# Mutations in a minibinder against an unannotated Actinomycetes protein

Target: MEAAGGGAIVCMSSIAAQEEFAGPGSFGPMKAAMTAYASNLSQSLAPKGIRVNVVSPGPVFFEGGNWDTIKTHMEAFYDATVAKMPLKRLGQPNEVANAIAFLASPAASLITGANLVIDGGYTKRIKF

Starting binder: PKVYRWDASFGDRRLRIYQYIYPEKGMTELEVRVYRKDDDKPLSVSSTAGPDGKPAFFQIIVPN

Modelled complex:
């Protein structure tokens, strides 16, 4: 990136880690550590034209994933989770991919050190 | 393993995210490849596959 005149780094926890029986706060310590890491890295890399941001997904549904298994074997828990989400649905993998692509793209040229929460409002708290 | 793919694009870039699910090992891996729009040779490849195979965190690197 340095030799090419800049770039972007997008940090993310595993989608699979987001899919287990995650309640509010289950990714809190990991998300806090990742956000602090990205914030520090964004400051040190900004002079080199490198932006550093975090994507924090919520529950994501895909065939063969943990939420697919939960829907099949624990339907009441699945339905309760959906009912708690303001958008009334789990995310799709392409929606996570789109957020990653946006933060990596020139459309996000002034965005660095940020944490983009893409969870359909699941966490219900203001994140700064 | 079961393999799932997601795609996203912007400008002259394409991102391809692979997820590999290994049911017998109880584990999953993520791999993100960044391409120029019309080139199948990736500009970067990022993966959560560590020595222990347990992903927790990874960086997706997109050079200009």

All structures and outcomes here come from computational prediction, and real binding may differ.

## Round 1: L30R and I60R

With L30R and I60R, the binder is inferior by the score to the starting design, our first reference. Binder I60, in strand 5, makes a backbone hydrogen bond with target V10 and rests against target I100, while L30 in strand 3 only grazes target M12. The variant cannot be placed reliably. Charge on this nonpolar surface is a plausible cause, though neither mutation is tested alone.

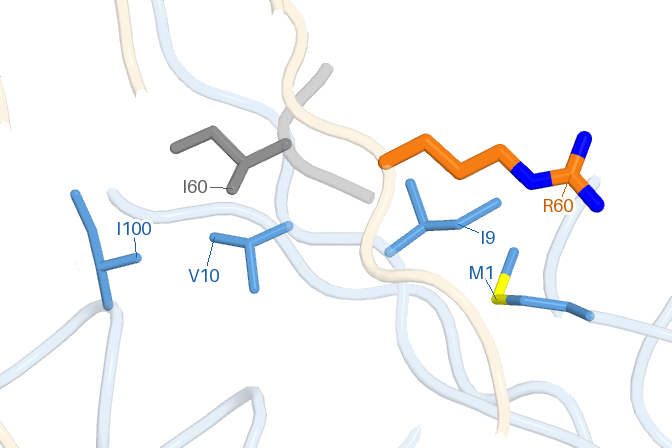
I60R overlaid on the earlier pose near target V10 and I100, with the old side chain gray, the new one orange and target residues blue. Throughout, dashed lines are the polar contacts of just the one model drawn; some don't hold up in repeat predictions, and the text doesn't count them.

## Round 2: I60N and N64M

Combining I60N with N64M weakens the modelled interaction. The pose is again uncertain, so the fate of terminal N64's contact with target G6 is unknown. Both pairs so far make binder position 60 polar, which suggests, without proving, that it needs a hydrophobic residue.

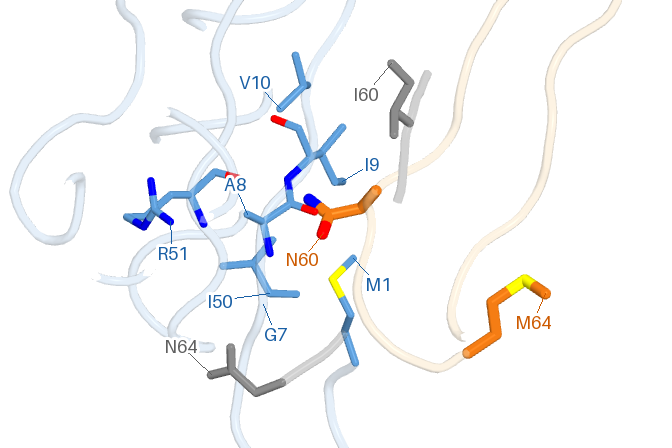
N64M and I60N overlaid on the earlier pose near target M1, G7, A8, I9 and V10.

## Round 3: A56N

A56N leaves the score about level, and the reference stays. This binder loop residue goes from brushing target S13 and S14 to a backbone hydrogen bond with S14, while binder F57 loses target C11. The two changes may offset each other.

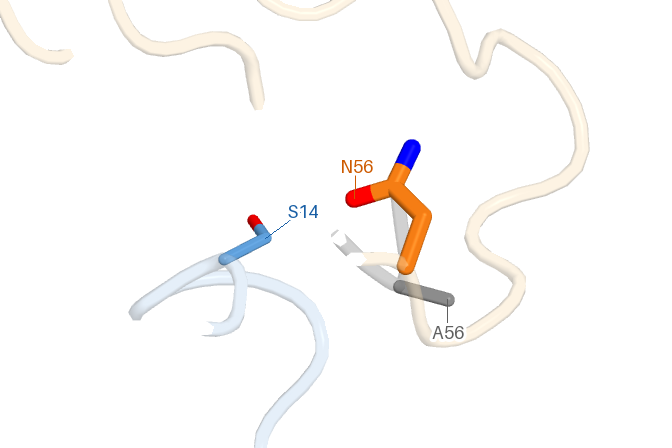
A56N beside target S14.

## Round 4: G50Y

G50Y is superior by the score and becomes the reference. The glycine in binder strand 4 has no lasting target contact, whereas tyrosine reaches target loop residue S14, probably helping by covering more surface. Elsewhere, binder A8 gains target N98, and binder F10 trades target A104, S105 and P106 for F102 and A107.

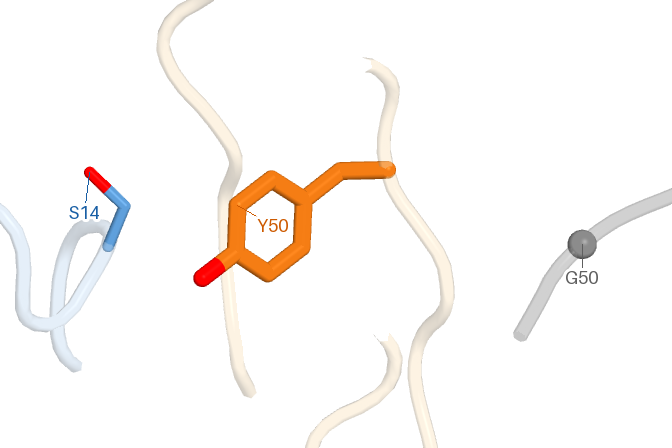
G50Y beside target S14, with the old binder overlaid on the new pose.

## Round 5: A8N

The modelled interaction gets weaker with A8N. In binder strand 1, both alanine and asparagine lie against target helix residues A97 and N98, and asparagine adds a hydrogen bond to N98. That bond may not repay the cost of fitting a larger polar group so close to the helix.

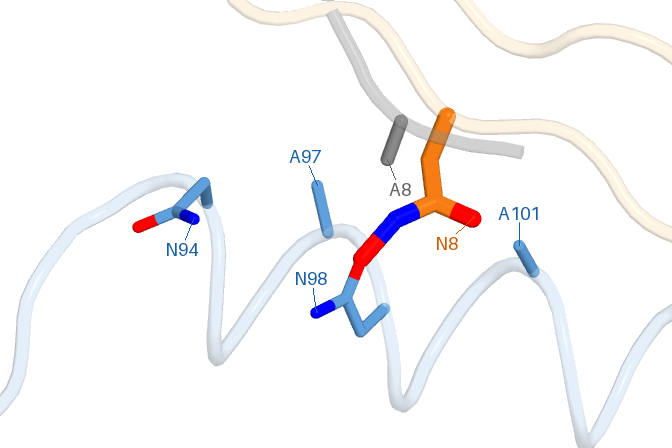
A8N facing target N94, A97, N98 and A101.

## Round 6: Q59W

Q59W makes no real difference to the score and is not kept. The glutamine in binder strand 5 touches target I9 and hydrogen-bonds to target Y37. Tryptophan gives up that bond but spreads over target I9, C11, M34, Y37, A38 and L41. There is evidently room here, yet filling it brings no predicted gain.

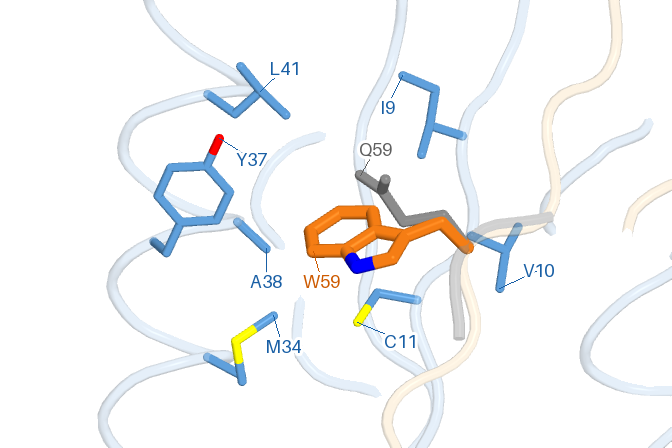
Q59W among target I9, C11, M34, Y37, A38 and L41.

## Round 7: V62N

V62N proves inferior by the score. Valine in binder strand 5 makes a backbone hydrogen bond with target A8 and leans on target A104. Asparagine replaces both with a hydrogen bond to A104's backbone, and binder F10 loses target F102 and A107. Valine's preference for strand geometry probably helps hold the pairing.

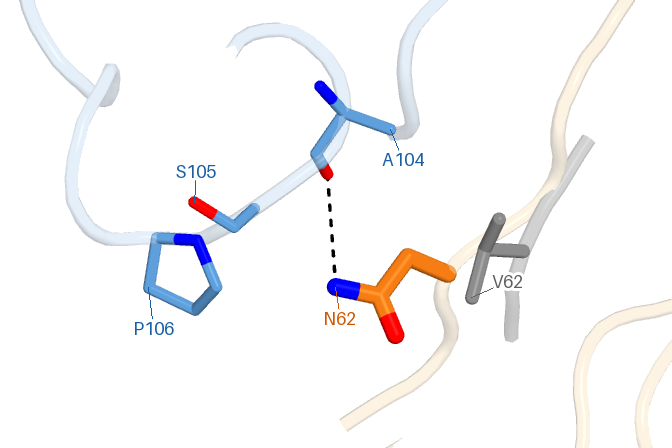
V62N near target A104, S105 and P106, with the old binder overlaid on the new pose.

## Round 8: A56K

A56K scores much like the reference, which stands. By now binder A56 has its own backbone hydrogen bond with target S14. Lysine keeps it and adds side-chain contact there, while binder F58 loses S14. A backbone bond needs no particular side chain, which may explain the tolerance.

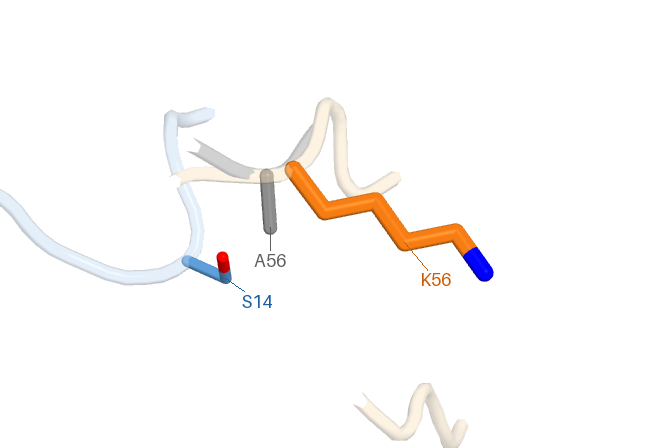
A56K beside target S14.

## Round 9: P55A

With P55A the modelled interaction is essentially unchanged, so the proline stays. Either residue in this binder loop touches target helix residue M30, suggesting that the rigid ring is dispensable.

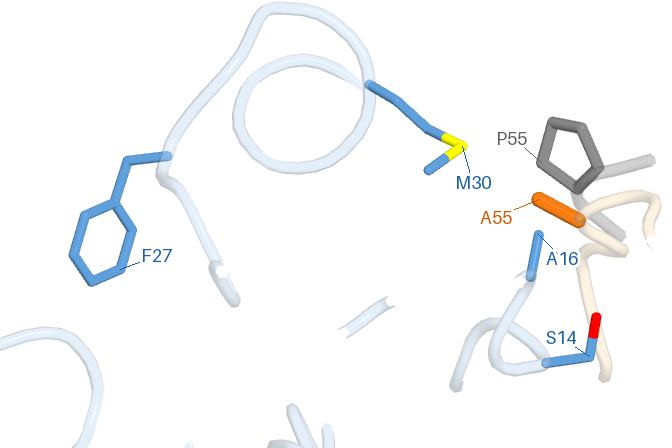
P55A near target S14, A16, F27 and M30.

## Round 10: F58I and Q59D

Together, F58I and Q59D tie with the reference and are set aside. In binder strand 5, I58 keeps the backbone bond and side-chain contact with target M12 but loses target S13 and S14. D59 still hydrogen-bonds to target Y37, though it no longer touches target I9. Preserving both bonds may be enough to accommodate the smaller side chains.

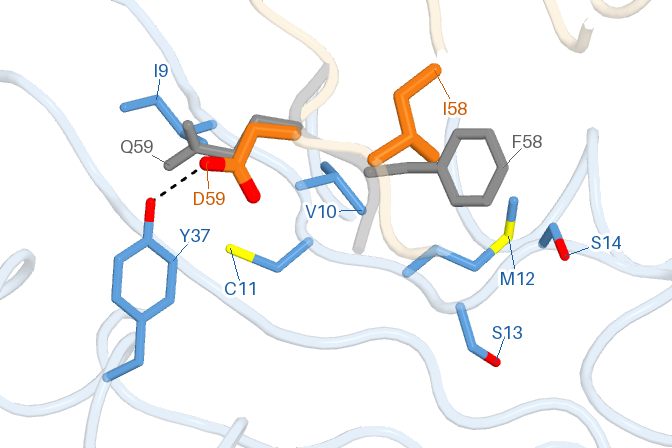
F58I and Q59D near target I9, M12, S13, S14 and Y37.

## Round 11: A8M and Q59L

The A8M and Q59L variant is far inferior by the score. No dependable pose emerges. Methionine may crowd target A97 and N98, and leucine cannot make glutamine's hydrogen bond to target Y37. Since Q59W loses that bond without penalty, binder position 8 is the likelier cause, but the pair cannot settle it.

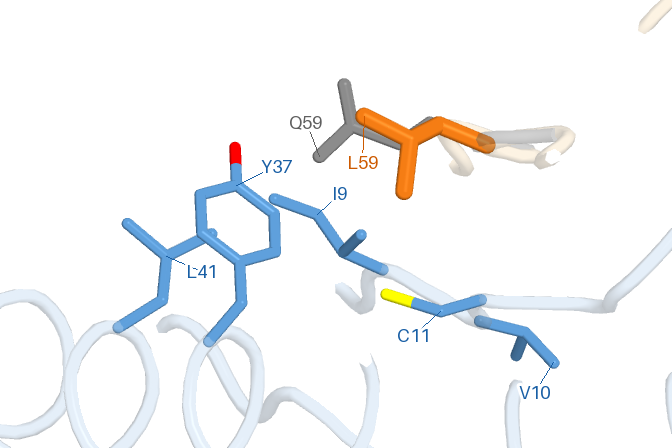
Q59L near target I9, V10, C11, Y37 and L41.

## Round 12: A8G

A8G strengthens the modelled interaction and is carried forward. Where alanine presses against target A97 and N98, glycine only skims them and N94. Meanwhile binder S9 gains a backbone hydrogen bond to target N98, and binder L15 reaches target A97. Removing the methyl group seems to let strand 1 settle against the helix.

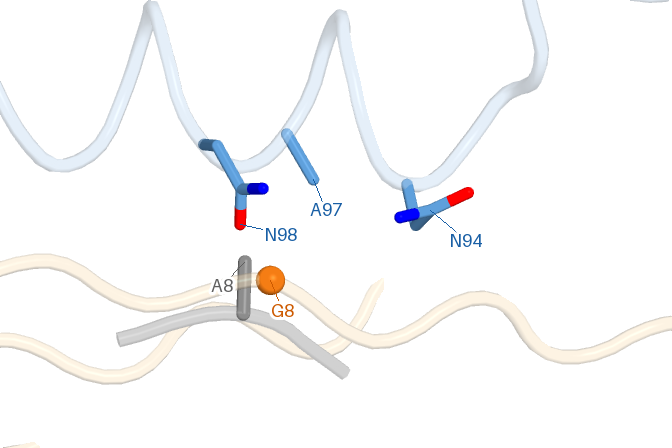
A8G facing target N94, A97 and N98.

## Round 13: L15V and F58L

L15V with F58L is superior by the score, giving a new reference. Valine in binder strand 2 keeps leucine's contacts with target A97, I100 and A101. L58 retains the backbone bond to target M12 but sheds phenylalanine's side-chain contacts with target M12, S13 and S14, and binder I60 gains side-chain contact with target V10. Less bulk may allow a closer fit, though the credit belongs to the pair.

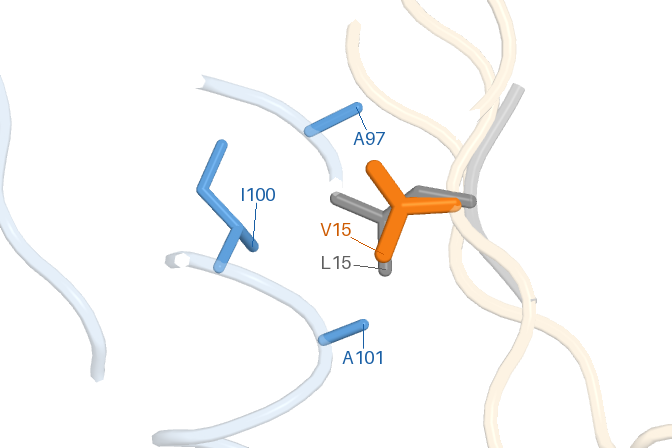
L15V against target A97, I100 and A101.

## Round 14: L58W

L58W gives a weaker modelled interaction. Tryptophan keeps the backbone bond to target M12 and restores side-chain contact with target M12, S13 and S14, while binder Y50 gains a hydrogen bond to S14. These added contacts do not explain the decline, although a large ring may fit awkwardly here.

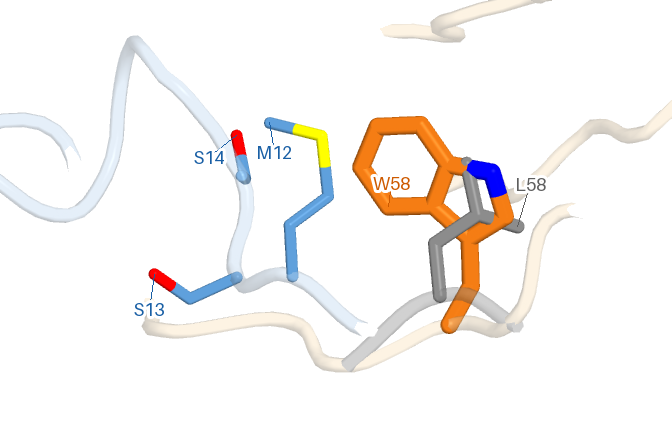
L58W beside target M12, S13 and S14.

## Round 15: N64Q

The score hardly moves with N64Q, and the reference is retained. The binder's last residue keeps its backbone bond and contact with target G6 but loses a hydrogen bond to the backbone of target G5. That bond, to a presumably flexible loop, appears to matter little.

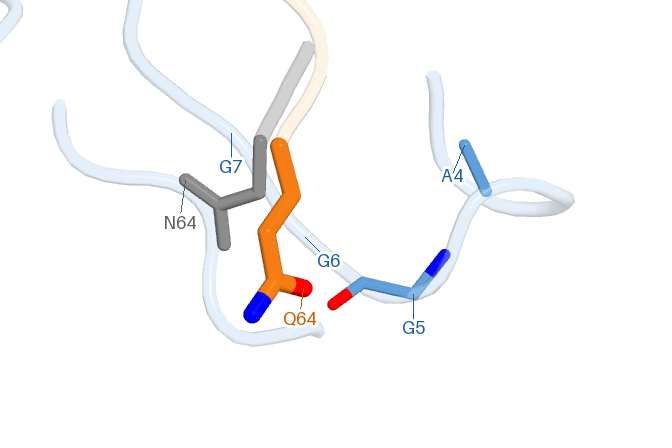
N64Q beside target A4, G5, G6 and G7.

## Round 16: Q19I and Y35F

The modelled interaction gets stronger with Q19I and Y35F, and both are kept. In binder strand 2, position 19 moves from target F62 to target A16, a nonpolar partner suited to isoleucine. Binder Y4 picks up target F62, I17 reaches target V96, and Y50 hydrogen-bonds to target S14. Binder position 35, in strand 3, has no persistent target contact either way, so Q19I is the more obvious contributor, but it is not isolated.

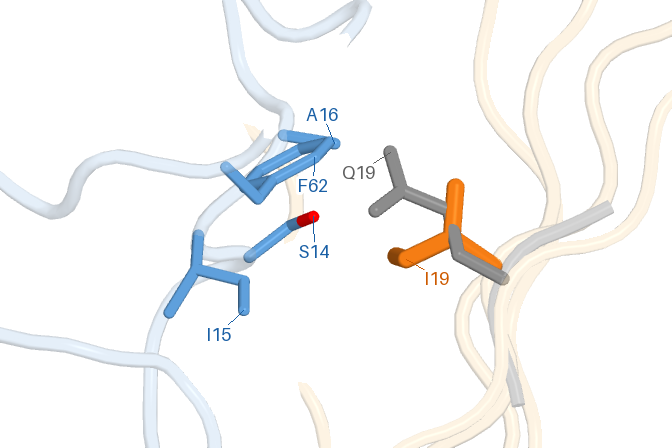
Q19I near target S14, I15, A16 and F62.

## Round 17: R13L

R13L is neither superior nor inferior by the score, and is not adopted. Arginine in binder strand 2 touches target A101 and S105 and hydrogen-bonds to the backbone of target A104. Leucine simply lies against A104 and S105, so nonpolar contact can apparently substitute at the end of this helix.

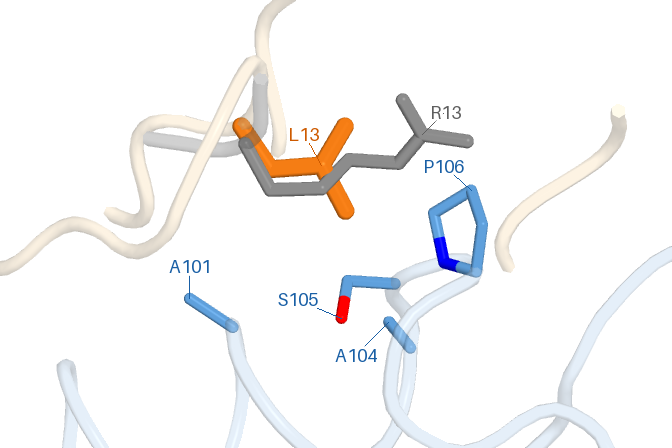
R13L near target A101, A104, S105 and P106.

## Round 18: G8I and A56N

G8I plus A56N makes the modelled interaction much weaker. Binder I8 now bears on target N94, A97 and N98, binder W6 loses target I15, and binder position 56 loses its backbone bond with target S14. A56N alone is neutral in an earlier background, so I suspect that isoleucine's bulk displaces the binder, although both mutations could contribute.

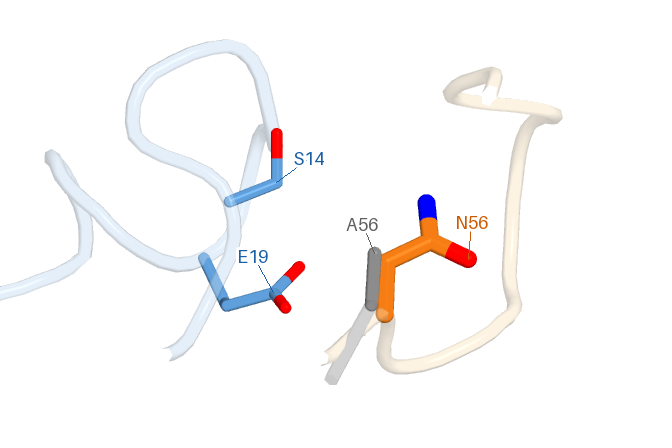
A56N near target S14 and E19.

## Round 19: Y4V and D7I

Y4V with D7I, both in binder strand 1, is far inferior by the score. Tyrosine spans target F62 and G64, whereas valine reaches only F62. Position 7 remains at the fringe of target N94 and A97. Binder W6, I17 and I19 also lose target I15, V96 and A16, respectively. The ring may support this whole cluster, but losing the aspartate could matter too.

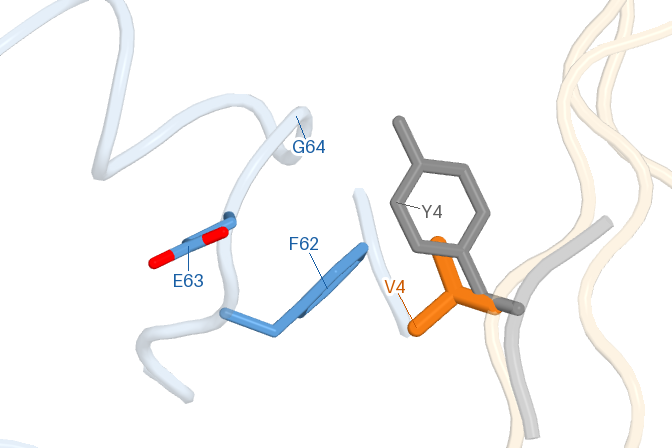
Y4V near target F62, E63 and G64.

## What the target wants from a binder

The best design comes from round 16 and carries A8G, L15V, Q19I, Y35F, G50Y and F58L. It is far superior to the start by the score, and its interface is predicted with confidence.

Final binder: PKVYRWDGSFGDRRVRIYIYIYPEKGMTELEVRVFRKDDDKPLSVSSTAYPDGKPAFLQIIVPN

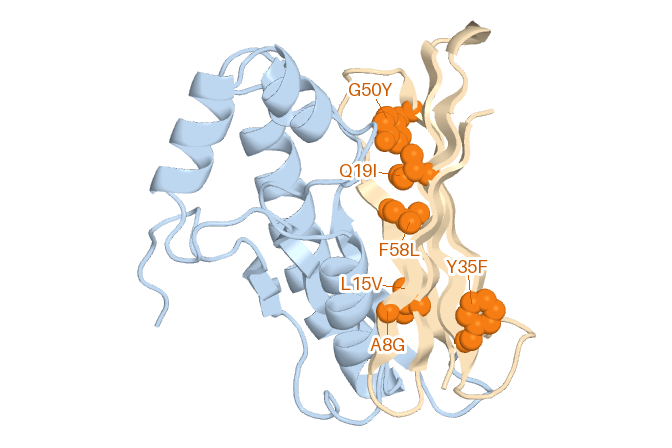
The final complex, with the target pale blue, the binder pale orange and side chains that differ from the start as orange spheres.

The predictions favor a binder that pairs edge to edge with the target's strand, with backbone bonds from binder positions 56, 58, 60 and 62 to target S14, M12, V10 and A8. Hydrophobic, strand-friendly I60 and V62 suit this pairing, and polar replacements appear only in inferior variants. Position 58 accommodates leucine better than tryptophan. Binder F57 covers target M30, K31 and M34, though no round tests it.

Against the target helix, the model prefers glycine at binder position 8, with nonpolar F10, V15 and I17 covering the stretch from target V96 to F102. Near the target's loops, it favors tyrosine at binder position 50 and, on evidence from paired mutations, an aromatic at 4 and isoleucine at 19. Binder positions 13, 55, 56, 59 and 64 each tolerate at least one substitution.

The predictions argue against bulk at binder position 8, polar groups at 60 and 62, and assuming that an extra contact or hydrogen bond will help.